Minibinder mutations against a PncC-family amidohydrolase

A phenylalanine on a β-strand, with a proline-bearing loop and several arginines nearby, marked the binding site on the target, a PncC-family amidohydrolase from Burkholderiaceae. All structures and binding changes described here were predicted by computation, not observed in experiments.

Target sequence: MNVSRQIVGYLQSRGLVLATAESCTAGLIASMLADVPGSGSCLDVGFVVYSPSAKSGFLGVREETIDRYGLTSEEVAREMAEGALAQREGRATVAVANTGVADALPDGDGPRPGTQCFAWSCVYRGRVFTTSETAVFDGSRNDVRRSAARHALLGIPRFVNGVPARWR

Starting binder, 65 residues: MKKEKTIILKRGNKTITLIKADQPFPPKYKIIMNSNGKKRIMYAYGIKSEEDLEELIEDFEELLK

In silico complex, binder last:
């Protein structure tokens, strides 16, 4: 895909190594990058963490954060991205996270179907910068998941370019 | 302020506000960037000393230019 090639090229040109932390997208972000020859130089690890306990156990997402803000929240997404970086001890330098609701509705007042939360995080000489956002996508469950994966990838250059120039 | 823990950087209609945030753990700086009505929020961790904070301020001052 043109987006995937652009993102692999972006990461390679800057010496960045990506970790993904995926819930609703369930590995699509990592898979889209893996389609590109040479992506092994800039894709370190993909975490797919569905359950709350997996988010906590593998990525250090706080149970309090899940309880307070819900699974579909920017707060959980930020902790997922930050946790992925922490797991890799400097091997991954940028992370992207996704958590969201494709087609399920809680009791009336839950997140609109298609609501997706994202976070991007990077480490810069021991300092971590993180941003997050919420977007809503239309379509079937699979349309939402594909749109979310594409959005997560496109967010990488926007995020990195907004981090102070000392990044490199 | 008694601790200078809210830092406001301005250039024209752009502002960047750095605020120490202790919750949720761990402690971090919340960075609120406003430009022509557009708001973006970023979080910075690993700011452990006054030297780290001064470097962070310098970095965001450069972004305003």
């Amino acid at each position: 895909m043109n987006v995937s090639r652009q993102i692999v090229g972006y990461l390679q040109s800057r010496g960045l190594v990506l970790a993904t932390a995926e819930s609703c997208t369930a590995g699509l972000i990592a898979s889209m990058l893996a389609d590109v020859p040479g992506s092994g130089s800039c894709l370190d690890v993909g975490f797919v963490v569905y359950s709350p306990s997996a988010k906590s156990g593998f990525l250090g997402v706080r149970e309090e954060t899940i309880d307070r803000y819900g699974l579909t929240s920017e707060e959980v997404a930020r902790e997922m991205a930050e946790g992925a970086l922490a797991q890799r001890e400097g091997r991954a330098t940028v992370a992207v996270a996704n958590t969201g609701v494709a087609d399920a509705l809680p009791d009336g007042d839950g997140p609109r179907p298609g609501t997706q939360c994202f976070a991007w995080s990077c480490v810069y000489r021991g300092r971590v910068f993180t941003t997050s956002e919420t977007a809503v996508f239309d379509g079937s469950r699979n349309d939402v998941r594909r749109s979310a994966a594409r959005h997560a990838l496109l967010g990488i250059p926007r995020f990195v370019n907004g981090v102070p120039a000392r990044w490199r | 302020m008694k601790k200078e823990k809210t830092i406001i950087l301005k250039r024209g209609n752009k502002t960047i506000t750095l605020i120490k945030a202790d919750q949720p753990f761990p402690p971090k700086y919340k960075i609120i960037m406003n430009s022509n009505g557009k708001k973006r929020i970023m979080y910075a961790y690993g700011i452990k000393s006054e030297e780290d904070l001064e470097e962070l301020i310098e970095d965001f001052e450069e972004l305003l230019k």

The binder's fourth strand paired with the target's strand, with backbone hydrogen bonds from I41, Y43 and Y45 to target T131, T130 and V128. Binder M42, A44, L56 and F60 surrounded target F129, and the binder's helix reached target R127, P164 and R166.

Below, residues numbered up to 65 are the binder's and higher ones the target's, unless marked otherwise. Each mutant was built on and compared with the reference, the best design so far, initially the starting binder. Mutations were carried forward only when the reference changed.

1. E58→A/D59→V underperformed the reference by a wide margin in silico. Position 58 only grazed R166 before and after, but D59 had formed a salt bridge with it. Valine kept the packing against P164 and reached W167, but could not pair with arginine. That loss, along with the lost M42–F159 and F60–F129 contacts, may have outweighed the new packing.

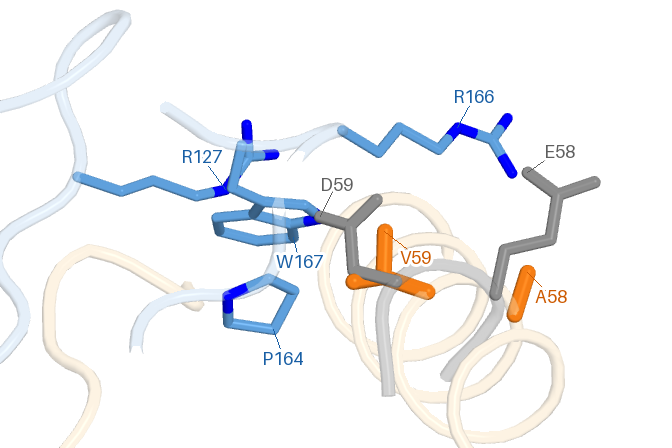
D59→V and E58→A near target R127, P164, R166 and W167, with old side chains gray, new ones orange and target residues blue. Only one of the repeated predictions is pictured each time, with dashes for its possible hydrogen bonds; the text goes by what most predictions agree on, which may be fewer bonds.

2. E55→Q/D59→Y/F60→M greatly underperformed in silico, and no reliable binding pose emerged. E55 had paired with R127 and R166, D59 with R166, and F60 had rested against F129 and P164. Removing both charges and the phenyl ring probably left the helix poorly anchored.

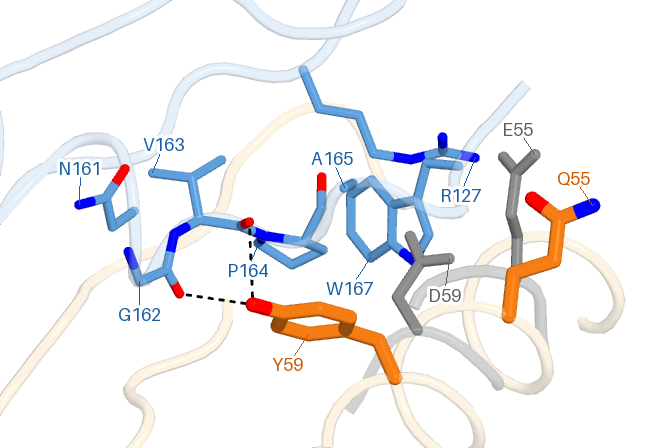
D59→Y and E55→Q near target R127, P164 and W167.

3. With E55→D/L56→A/F60→R, the binder underperformed severely in silico and could not be placed with confidence. Both L56 and F60 had covered F129. Alanine offers little surface to such a ring, and arginine brings charge to a nonpolar patch, while the shorter acid at 55 may have reached the target's arginines less easily.

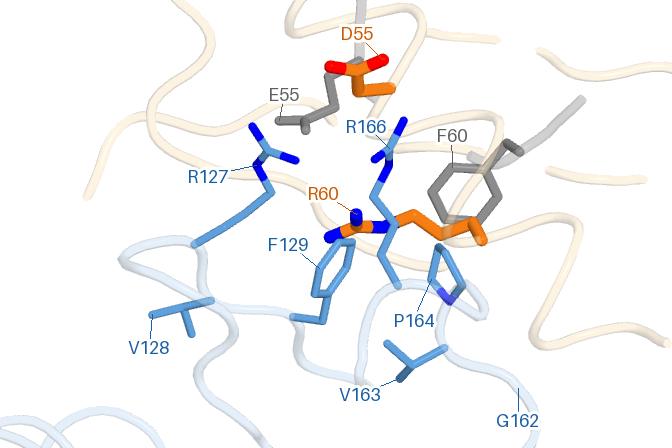
F60→R and E55→D, laid onto the reference pose, near target R127, F129, P164 and R166.

4. K20→P/F60→Y underperformed in silico. Tyrosine kept the contact with P164 but not with F129, and the D52–R127 and D59–R166 salt bridges disappeared. The added hydroxyl may have shifted the helix. Position 20 had no stable target contact in either form, though proline could have disturbed the second strand.

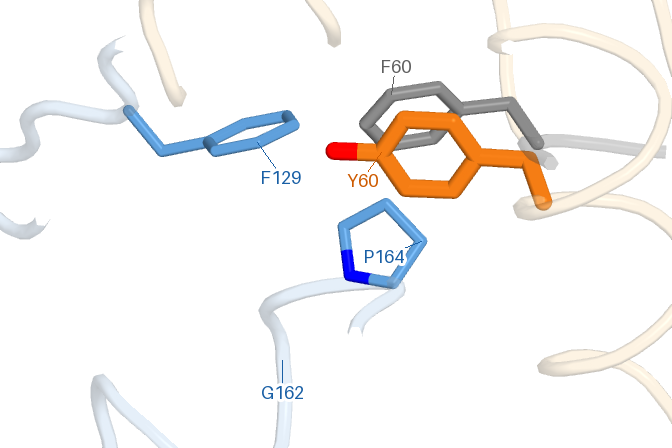
F60→Y beside target F129, G162 and P164.

5. F25→H/M42→R/D59→N underperformed heavily in silico, leaving the pose uncertain. F25 had only brushed the target's R62, whereas M42 had nestled among F129, F159 and V163. A charged arginine probably suited that hydrophobic cluster badly, and asparagine at 59 lacked the charge to pair with R166.

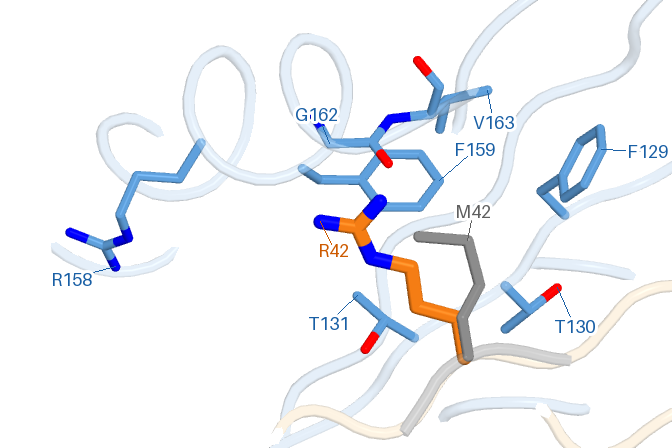
M42→R, overlaid on the reference pose, among target F129, F159 and V163.

6. The E55→D/L56→R/E58→D mutant strongly underperformed in silico and gave no dependable complex. Both acids kept their charge but lost reach, which plausibly mattered more for the salt-bridged E55 than for the peripheral E58. Arginine replaced a leucine lying against F129 and may also have been repelled by the target's nearby arginines.

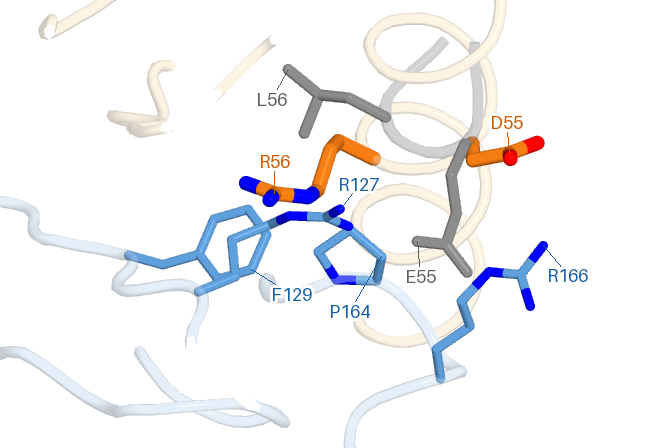
L56→R and E55→D, placed on the reference pose, near target R127, F129 and R166.

7. Y43→E/E58→M/L63→N underperformed by a large margin in silico. Position 43 kept its backbone bond to T130 and traded packing against R78 for a salt bridge, but its new charge lay close to the similarly charged E82. N63 stayed against P164 and hydrogen-bonded to the V163 backbone, while M58 made no lasting contact. Repulsion and lost nonpolar surface may have cost more than the polar bonds returned.

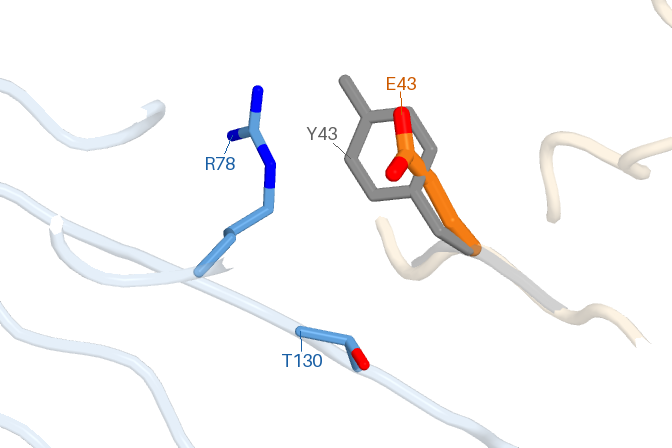
Y43→E beside target R78 and T130.

8. I41→V/G46→A greatly underperformed the reference in silico. Valine kept the backbone bond to T131, and alanine, like glycine, only skimmed G126 and R127. The contacts did not explain the result.

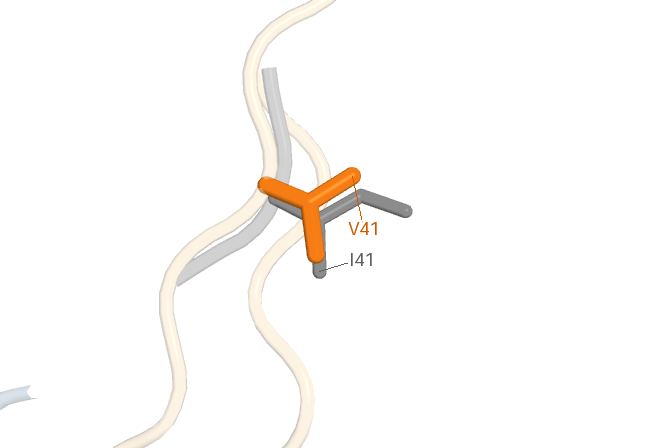
I41→V, with no target residue close enough to be drawn.

9. Y43→L/F60→M underperformed sharply in silico, with no trustworthy pose. Y43 had lain along R78, and F60 against F129 and P164. Both replacements were hydrophobic, so the flat aromatic shape may have mattered at one or both positions.

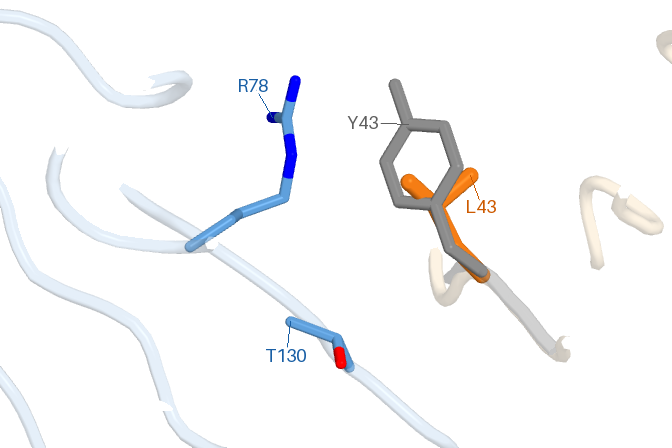
Y43→L beside target R78 and T130.

10. With E55→Q/L63→Y, the binder underperformed severely in silico. Glutamine touched R127 but gave up the salt bridges to R127 and R166, and the D52–R127 bridge also went. Tyrosine met P164 as leucine had. Either the lost charge pairing or the extra bulk at 63 could have been responsible.

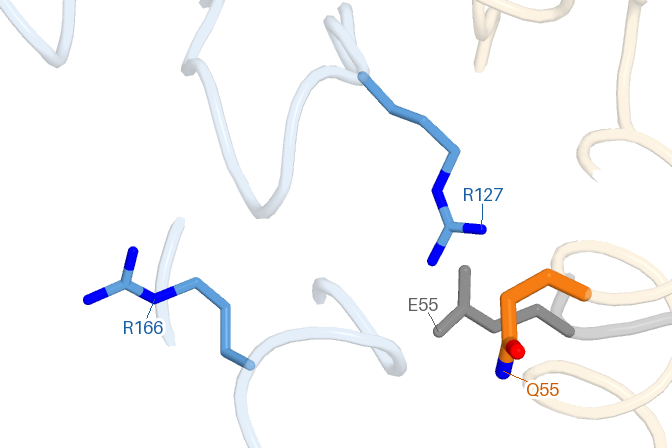
E55→Q near target R127 and R166.

11. M33→Q/Y45→K outperformed the reference in silico. Lysine kept the backbone bond to V128 and replaced tyrosine's hydrogen bond to E82 with a salt bridge. Q33 bonded to the G162 backbone, where methionine had made no stable contact. I31–F129, L56–R127 and L63–G162 packing appeared, while the D52–R127 bridge was lost. Either new polar interaction could have helped, and both mutations were carried forward in the new reference.

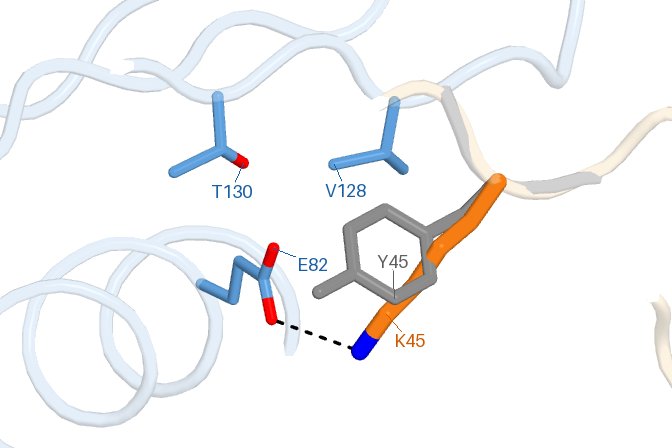
Y45→K beside target E82, V128 and T130.

12. S35→D/A44→V/L63→K underperformed the new reference by a wide margin in silico, and its placement was unreliable. S35 had made no consistent contact, but A44 had sat against F129, and L63 against G162 and P164. Branched valine may have crowded the ring, and lysine put a charge where nonpolar packing had been.

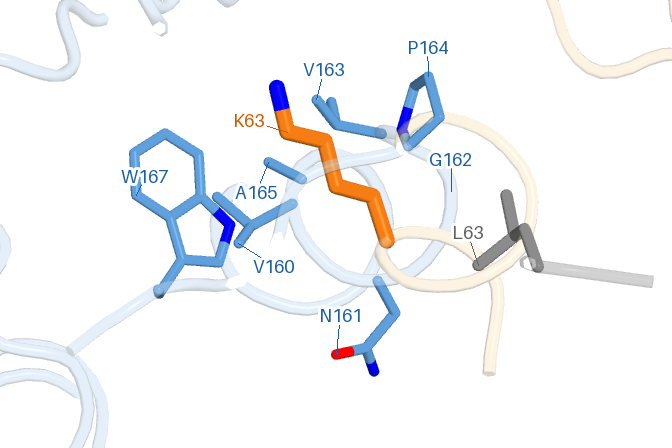
L63→K, laid onto the reference pose, near target G162, V163 and P164.

13. E55→R/F60→H/L63→D heavily underperformed in silico and yielded no convincing pose. In this reference E55 only grazed R127, while F60 and L63 both met P164. Making those two polar probably weakened the cover over the proline, and arginine at 55 added positive charge near an already basic surface.

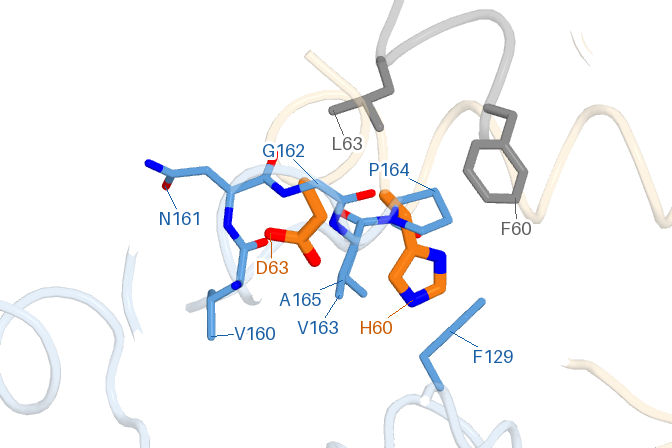
L63→D and F60→H, overlaid on the reference pose, near target F129, G162 and P164.

14. With T6→I/A21→L/K28→R, the binder outperformed the reference in silico. R28 formed a salt bridge with E82, which K28 had not steadily reached. K45 kept its own bridge to E82 but no longer packed against it, and the I31–F129 and Q33–G162 contacts lapsed. Arginine's broad charged group may explain the gain, although I6 and L21, with no stable target contact, could have supported the binder's sheet. This mutant became the reference.

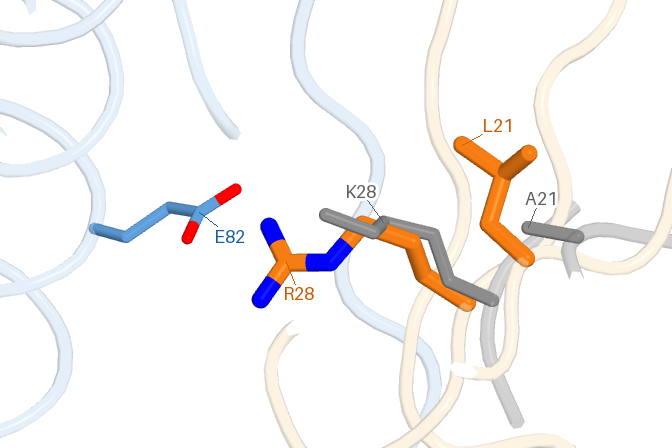
K28→R and A21→L, with target E82.

15. A44→L/K45→G/D59→E underperformed that reference in silico. Glycine kept the backbone bond to V128, but E82 lost its salt bridges to both 45 and 28, a likely cause. L44 still met F129, while L56 no longer did, and E59 paired with R127 without aspartate's packing against P164. New contacts from F25, I31 and M42 apparently did not compensate.

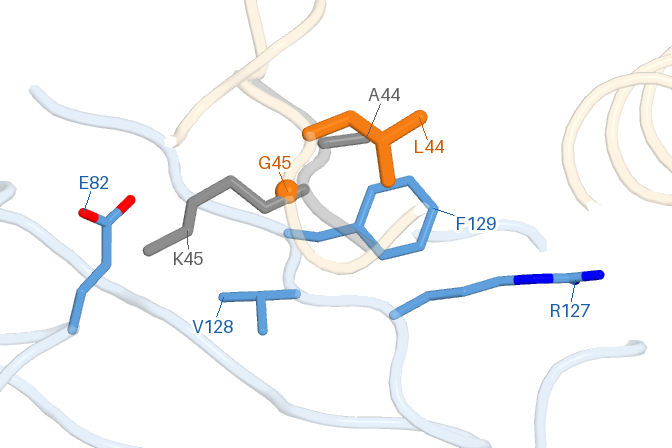
K45→G and A44→L near target E82, V128 and F129.

16. The R28→P/A44→Q/E55→Q mutant greatly underperformed in silico. Proline removed a salt bridge to E82 and may have distorted the third strand. Q44 set a larger, polar group against F129, and M42 lost touch with V163, although I31 regained F129. Position 55 remained marginal to R127, making the other two mutations likelier causes.

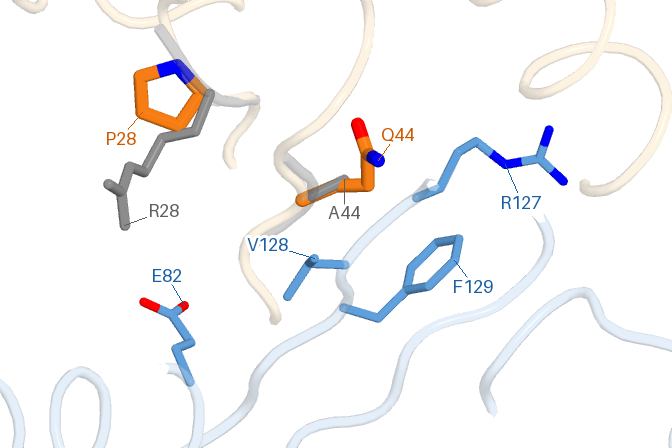
A44→Q and R28→P near target E82, V128 and F129.

17. A44→D/E62→G underperformed severely in silico, and no pose could be assigned with confidence. Alanine had rested on F129, where burying a carboxylate would probably be costly. E62 had scarcely reached R166, but glycine could have loosened the helix.

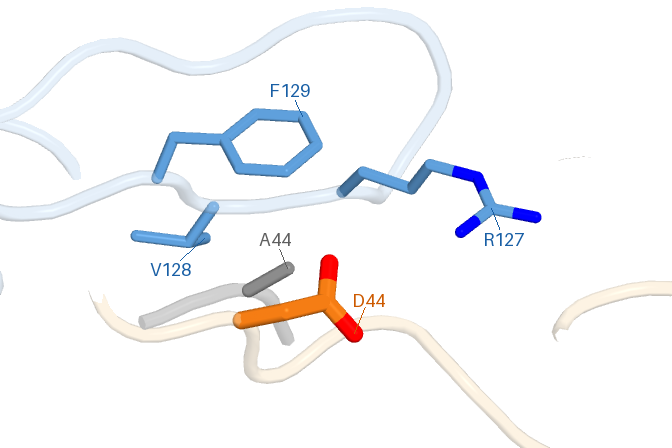
A44→D beside target R127, V128 and F129.

The best design overall was mutant 14, which carried T6→I/A21→L/K28→R/M33→Q/Y45→K. It outperformed the starting binder in silico, and its interface was predicted with confidence.

Final sequence: MKKEKIIILKRGNKTITLIKLDQPFPPRYKIIQNSNGKKRIMYAKGIKSEEDLEELIEDFEELLK

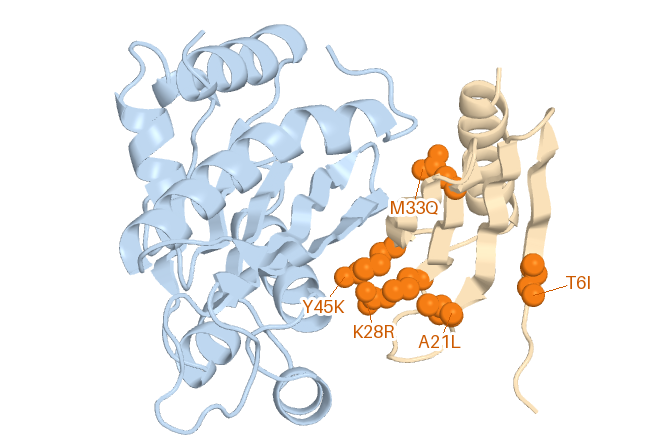
The whole final complex, with the target pale blue, the binder pale orange and side chains that differ from the start as orange spheres.

The predictions favored a binder strand paired with target V128, T130 and T131, backed by hydrophobic cover over F129 and P164. On the binder, that meant methionine at 42, a small alanine at 44, leucines at 56 and 63, phenylalanine at 60, and tyrosine at 43 against target R78. Around this core they favored complementary charges, with R28 and K45 facing target E82, and D59 facing the R127/R166 patch. Every mutant combined several changes, so these preferences remained inferences. The predictions argued against charged or polar groups in the hydrophobic core, larger residues at 44, stripping the charge from 28, 45 or 59, and prolines in the strands.